A minibinder against an HK97 gp10 family phage protein

We start with a 66-residue minibinder whose helices and loops lie against a largely positively charged face of its target, a bacterial HK97 gp10 family phage protein. What follows about structures and binding comes from model predictions, and experiments might tell a different story.

Target: MTSLTTLRLVSAKRKPLSNPTLQRRHKLARKLAEQIEVARAYTEGRSHTVTRTKLITTADGIRQTVESARRVKEWFWSVEGGKVNLSVRYGSKPLELAKGKNAIELNQASEIVPTLELIKNAVVAGELDEAIAAASNKLRDGFKK

Starting binder: HKYMDEYELEEMGESVSDLIKEEGLDLNEEEFKELFNKDYYFDASEKQKEKILEYALEYYLIYKMQ

Computed backbone of the complex, before any changes:
């Protein structure tokens, strides 16, 4: 008898996340994780690609997923005086962390990663749910007829 | 309509896919295209709309395969 006989073995399928608030948190947290790695490479003078899942169709007409390396657009850019602006985005819209404020000014590039980590923690904790919902509503309003 | 680079087109596609996922619908590919063309408006050229649809469908189908 193996030790596995003491386990409750089941057949299960993981269901998709149906809660929009949690779906939005997960999307933004994943995008922030990507930007953290891009920012690390930037401060080290390296280029960086992320791994994205792509859908391909084989010659036999079968759809499969493959991993593909690709570059992502940085959310940060240099400004005068060695400073850096960082704009956190939700989809194609900038996230407003305060009324009328769509960016964060940093004194130097070494602040990019810690700042993104702070924001990612706030997202995961639910502290930005209202700002995210507002951005999502702007996206929806911009698309709908 | 304004210029959109490839990153923006992909972000638009992903956003549409996410909005449709939030509705909880289980769509096949033809149903997805029908919904996209019926309910979603873009200030974009027809070529740009086609690219947005390609991205949106790709994100949606990958989601369904998980």

The binder's first helix offers acidic side chains to the target's lysines and arginines. Part of that helix and the loop after the second helix gather around the target's Phe143, while the third helix rests on the strand carrying the target's Leu55. Each step mutates the current lead, the best binder so far, and is compared with it.

We begin with L19F + E22Q. The binder's Leu19, in the first helix, packs against the target's Arg140 and Phe143, while Glu22 touches the target's Pro20 and forms salt bridges with its Arg24 and Arg140. The pair comes out ahead in the prediction and becomes the current lead. Phe19 additionally reaches the target's Leu139, and Gln22 trades the salt bridges for a hydrogen bond to Arg140. The larger ring may fill this greasy patch better, though the mutations are not separated.

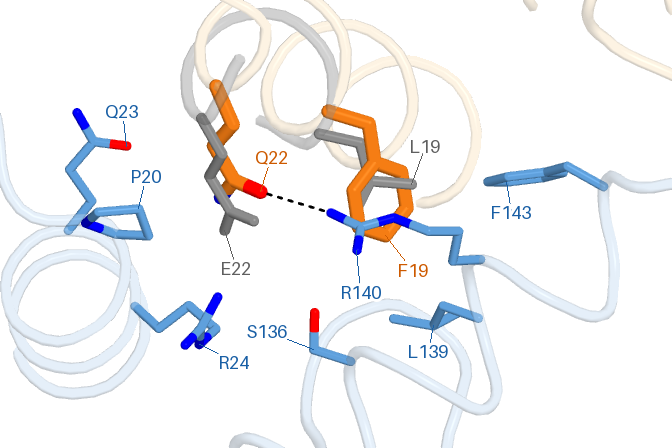
E22Q and L19F near the target's Arg24, Leu139, Arg140 and Phe143, with old side chains gray, new ones orange and target residues blue. Throughout, dashed lines are the polar contacts of just the one model drawn; some don't hold up in repeat predictions, and the text doesn't count them.

Next, F19Y + F42Y adds hydroxyls to two binder rings that pack on the target's Phe143, with Phe19 also touching Leu139 and Arg140. Predicted binding is weaker. Tyr19 loses Leu139, and Tyr42, in the loop, leaves Phe143 and only grazes the target. Polar tips may be unwelcome in this hydrophobic cluster.

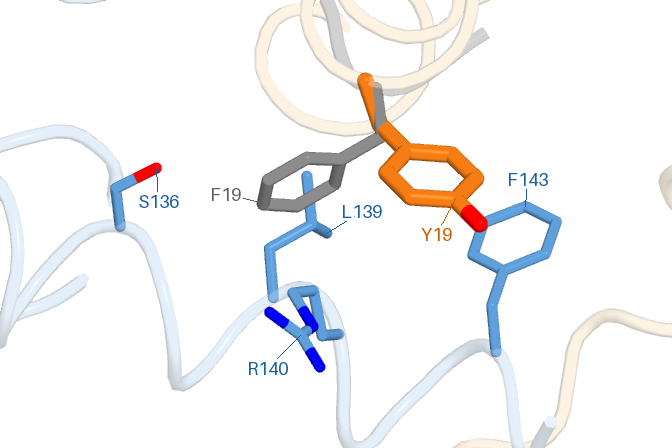
F19Y beside the target's Leu139, Arg140 and Phe143.

In E10D + Y40T, the binder's Glu10 starts out bridging the target's Arg52 and Arg70, and Tyr40, in the loop, rests on its Phe143. The variant is far less likely to bind, by the model, and cannot be placed reliably. Aspartate may be too short for the arginines, or threonine too small to replace the ring, but no contacts are available to check.

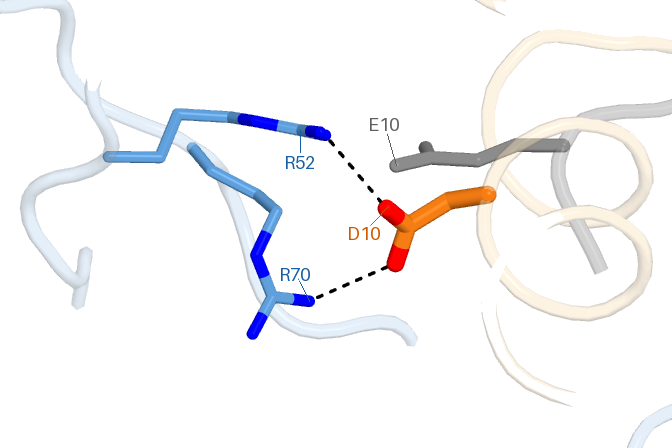
E10D with the target's Arg52 and Arg70.

E10D + V16F + D18P stays within the first helix, where Glu10 holds the target's two arginines, Val16 touches its Phe143 and Asp18 pairs with its Lys27. It falls far behind in the prediction, again without a dependable pose. The shortened acid is a recurring suspect, but proline could also disrupt the helix, and phenylalanine could crowd its neighbors.

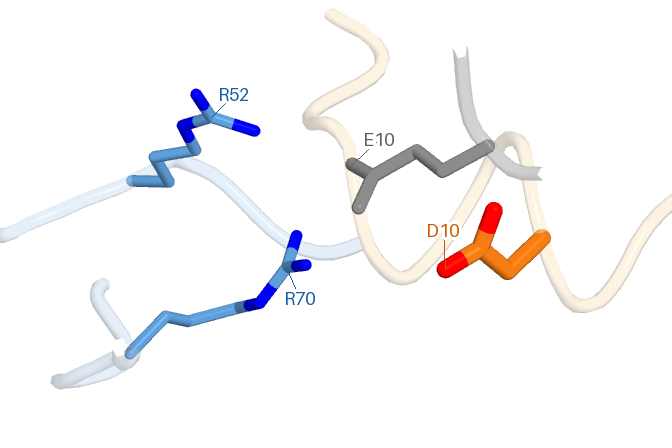
E10D near the target's Arg52 and Arg70, with the variant laid onto the earlier design's pose.

Now consider E14D + S15R + D18S. Glu14 packs on the target's Lys27 and pairs with its Lys31, Ser15 touches its Phe143, and Asp18 pairs with Lys27. We expect a much weaker binder, and its placement is uncertain. Removing an acid and adding an arginine beside these lysines plausibly spoils the charge match.

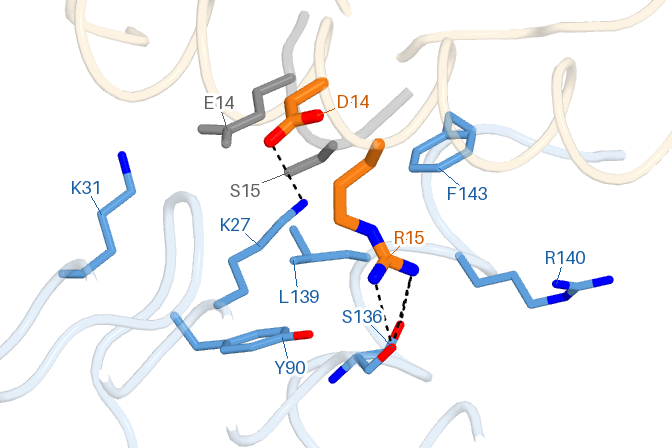
S15R and E14D near the target's Lys27, Lys31 and Phe143.

E14D + D39Q + I62R spans all three helices. Glu14 meets the same target lysines, Asp39 brushes the target's Phe143, and Ile62 packs along its Thr53, Lys54 and Leu55. The combination is predicted to be strongly deleterious. Asp14 still forms salt bridges, and Gln39 gains a backbone hydrogen bond to the target's Lys145. Arg62, however, retains only Thr53 and brings positive charge near the target's Arg52, so repulsion and lost packing are likely contributors.

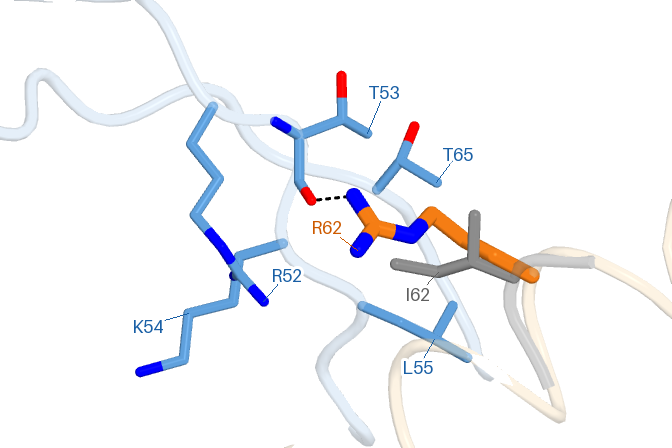
I62R with the target's Arg52, Thr53, Lys54 and Leu55.

E10H + E58H replaces two binder acids: Glu10, partner of the target's Arg52 and Arg70, and Glu58, which packs on the target's Leu55 from the third helix and hydrogen-bonds to its backbone. The variant comes out behind in the prediction. His58 preserves both interactions, whereas His10 hardly reaches the arginines, making the lost salt bridges the likelier cause.

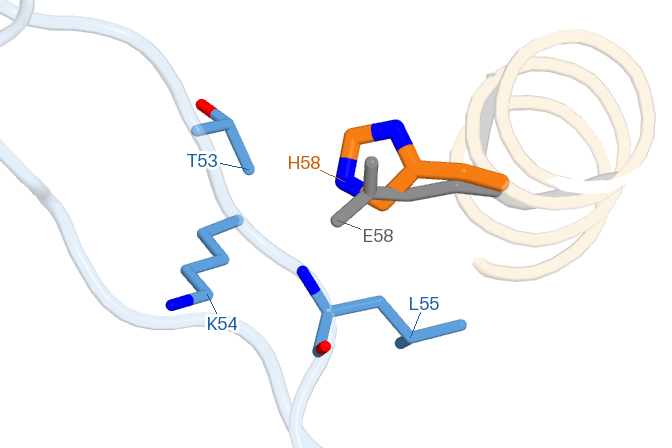
E58H beside the target's Thr53, Lys54 and Leu55.

We turn to K21I + L35Y + D39E. Lys21 in the first helix and Leu35 in the second have no lasting target contact, and Asp39 just grazes the target's Phe143. This design is more likely to bind, by the model, and takes over as the current lead. Tyr35 hydrogen-bonds to the target's Lys144, Glu39 makes a backbone hydrogen bond with its Lys145, and Ile21 only skims its Gln23. The binder's Glu23 and Tyr40 also engage Lys144. A fuller grip on the target's tail may explain the gain, as may the removal of a positive charge, but no mutation can claim it alone.

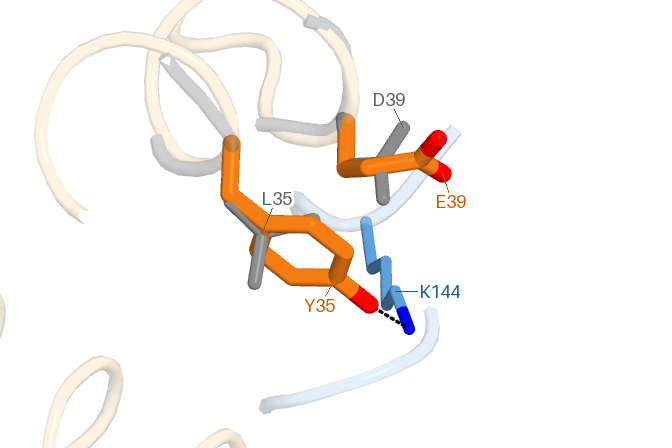
D39E and L35Y around the target's Lys144.

K38R + Y41T works beside that tail. Lys38 has no stable contact in the current lead, while Tyr41 shares a backbone hydrogen bond with the target's Phe143 and packs on its Lys145. The mutations are predicted to be neutral, so the lead stays. Thr41 keeps both contacts, suggesting the ring is dispensable, and Arg38 adds a backbone hydrogen bond to Lys145 without evident benefit.

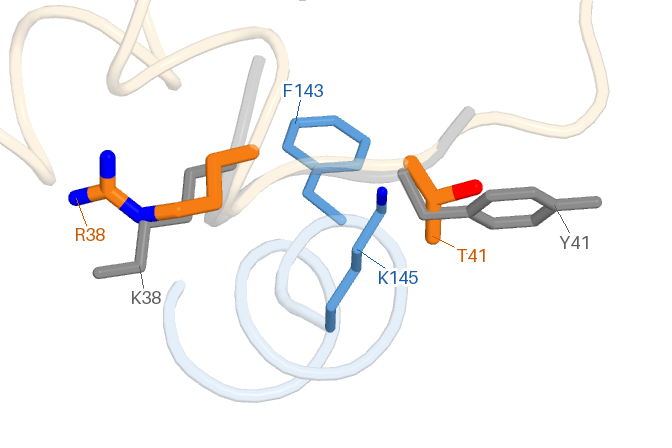
Y41T and K38R near the target's Phe143 and Lys145.

Q22E + Y41T pairs that same loop mutation with a return to glutamate, where Gln22 touches the target's Pro20 and hydrogen-bonds to its Arg140. Predicted binding is essentially unchanged. Glu22 restores the salt bridges to the target's Arg24 and Arg140, and Thr41 holds the tail as before. Acid and amide seem interchangeable here, hinting that L19F mattered more in the first step.

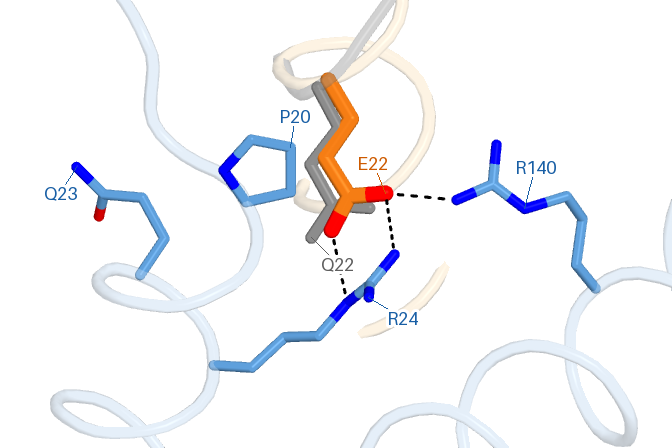
Q22E with the target's Pro20, Arg24 and Arg140.

In E23D + N37K + Y41T, the binder's Glu23 begins paired with the target's Lys144, Asn37 has no regular partner, and Tyr41 lies along the tail. The prediction comes out about level. Asp23 switches to the target's Arg140, which Gln22 stops hydrogen-bonding, while Lys37 makes a backbone hydrogen bond to the target's Lys145 and Thr41 keeps its contacts. These exchanges may simply cancel.

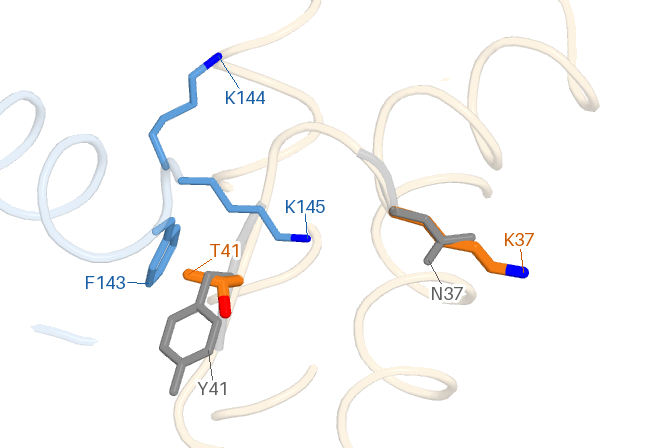
Y41T and N37K beside the target's Phe143, Lys144 and Lys145.

Q22E + K38R + Y41T combines familiar mutations, at Gln22 by the target's Pro20 and Arg140, the unengaged Lys38, and Tyr41 on the tail. By the model, binding is about as likely as before. Glu22 regains its salt bridges and Thr41 keeps the backbone bond, but Arg38 now merely brushes the target's Lys145, so its earlier bond looks incidental.

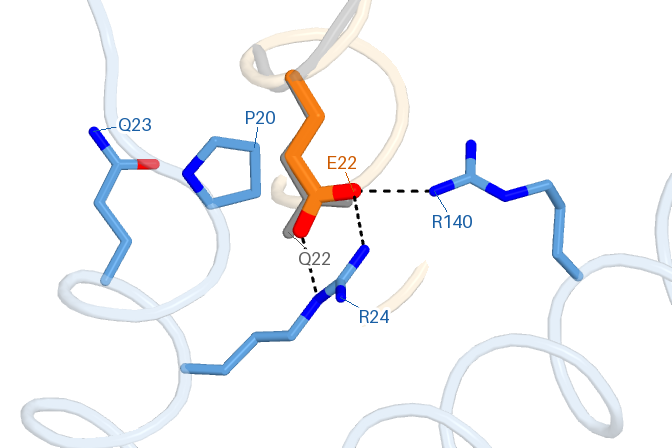
Q22E among the target's Pro20, Gln23, Arg24 and Arg140.

Q22E + E46D again replaces the amide facing the target's Arg140, and shortens Glu46, a third-helix residue with no settled target contact. The predicted effect is neutral. Asp46 also stays clear of the target, making this our cleanest evidence that Glu22's salt bridges offer no net advantage, perhaps because water competes for them.

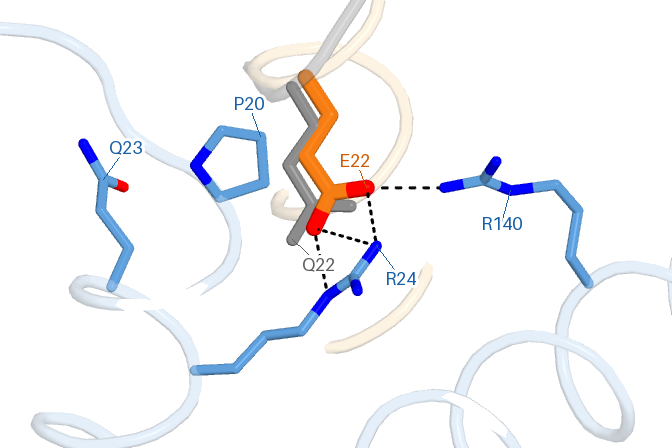
Q22E facing the target's Arg24 and Arg140.

With E11D + E58A, two side chains shrink. Glu11 pairs with the target's Lys31 and packs on its Gly91 and Ser92, while Glu58 binds the backbone of its Leu55. This is expected to be a weaker binder. Asp11 hydrogen-bonds to the Ser92 backbone but loses Lys31, Ala58 keeps only packing, and the binder's Met65 slips off Leu55 and Gln64. Either lost polar contact could be responsible.

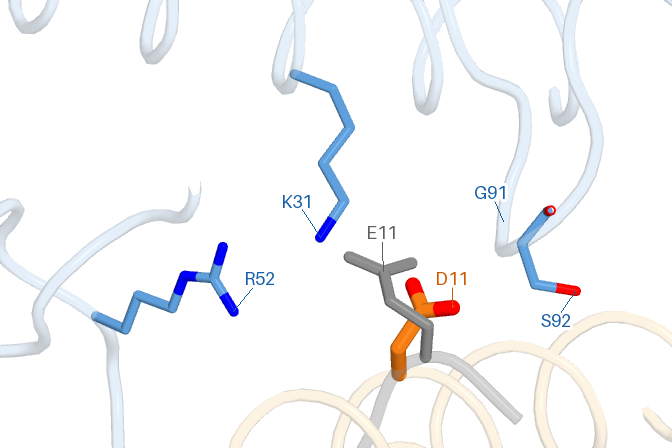
E11D near the target's Lys31, Gly91 and Ser92.

Y7Q + E11Y + E58W changes the same two glutamates, along with Tyr7, which lies across the target's Arg71, Val72 and Lys73. Predicted binding is much weaker. Gln7 exchanges that packing for a hydrogen bond to the Arg71 backbone, and Tyr11 finds new packing but no salt bridge. Trp58 covers more of the strand without hydrogen-bonding, while the binder's Ile62 loses its hold there. Added bulk apparently cannot replace the original fit.

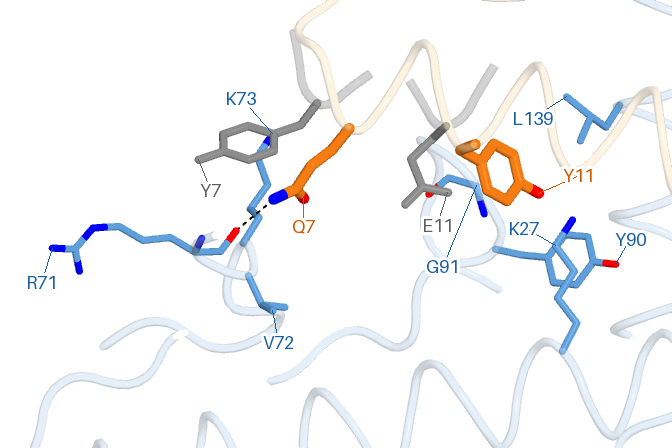
E11Y and Y7Q with the target's Lys27, Arg71, Val72, Lys73 and Tyr90.

E10G + I21H removes the side chain bridging the target's Arg52 and Arg70 and replaces Ile21, which skims its Gln23. The variant is less likely to bind, by the model. Gly10 makes no lasting contact, and His21 remains peripheral. Every replacement of Glu10 has come with a setback, suggesting that both its charge and reach matter, although none was tested alone.

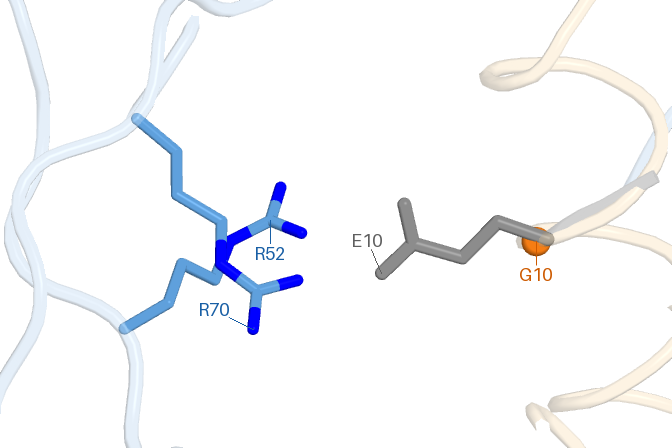
E10G opposite the target's Arg52 and Arg70.

In S15T + E58I, Ser15 starts with only glancing contacts, including the target's Lys27 and Phe143, and Glu58 holds the Leu55 backbone. The pair is predicted to be highly deleterious. Thr15 gains a hydrogen bond to Lys27 and packs on the target's Leu139 and Phe143. Ile58 loses the backbone bond, and the binder's Tyr7, Ile62 and Met65 each shed some packing. These branched side chains may strain the helices or shift the binder, but the contacts do not fully explain so large a drop.

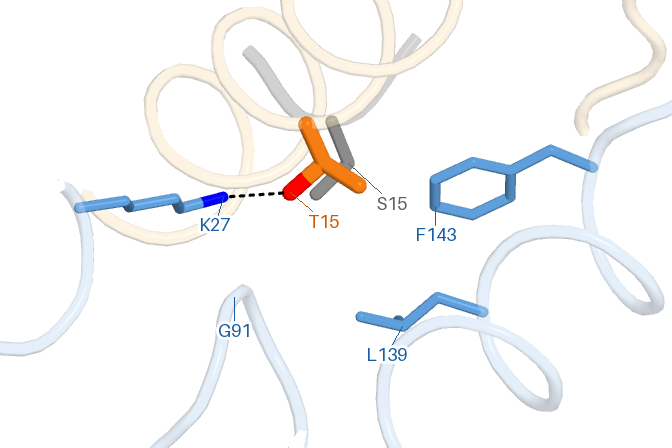
S15T among the target's Lys27, Gly91, Leu139 and Phe143.

The best design overall is therefore the eighth step's, carrying L19F + K21I + E22Q + L35Y + D39E. Its predicted binding is stronger than the starting design's, and its interface is modelled with confidence.

Final binder: HKYMDEYELEEMGESVSDFIIQEGLDLNEEEFKEYFNKEYYFDASEKQKEKILEYALEYYLIYKMQ

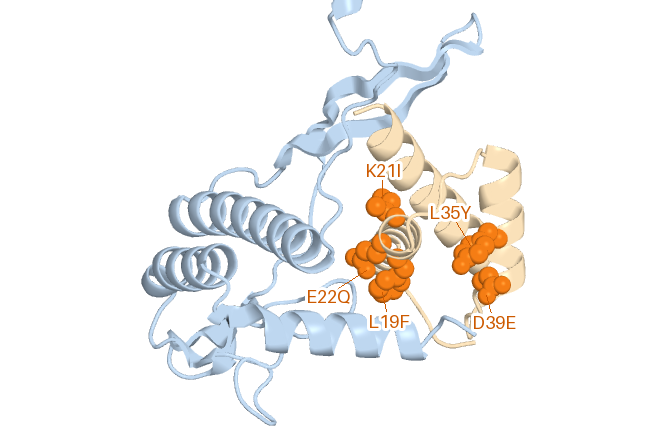
The whole final complex, with the target pale blue, the binder pale orange and side chains that differ from the start as orange spheres.

So what does this target want? The predictions favor acids facing its basic surface: the binder's Glu10 for Arg52 and Arg70, Glu11 and Glu14 for Lys31, and Asp18 for Lys27. They favor a hydrophobic cluster around the target's Phe143, built from the binder's Val16, Phe19, Tyr40 and Phe42, with Tyr7 covering the target's Arg71 to Lys73. Along the target's Leu55 strand, they favor Glu58's hydrogen bond beside the greasy Leu61, Ile62 and Met65. At the target's tail, they favor Tyr35 and Glu23 meeting Lys144, with backbone bonds from binder positions 39 and 41.

Binder position 22 accepts glutamine or glutamate, and position 41 tyrosine or threonine. Since mutations always came in groups, the cautions are inferences, but the predictions argue against shortening or neutralizing the acids at 10 and 11, adding hydroxyls at 19 and 42, enlarging Ser15, putting proline in the first helix, making position 58 hydrophobic, or placing arginine at 62.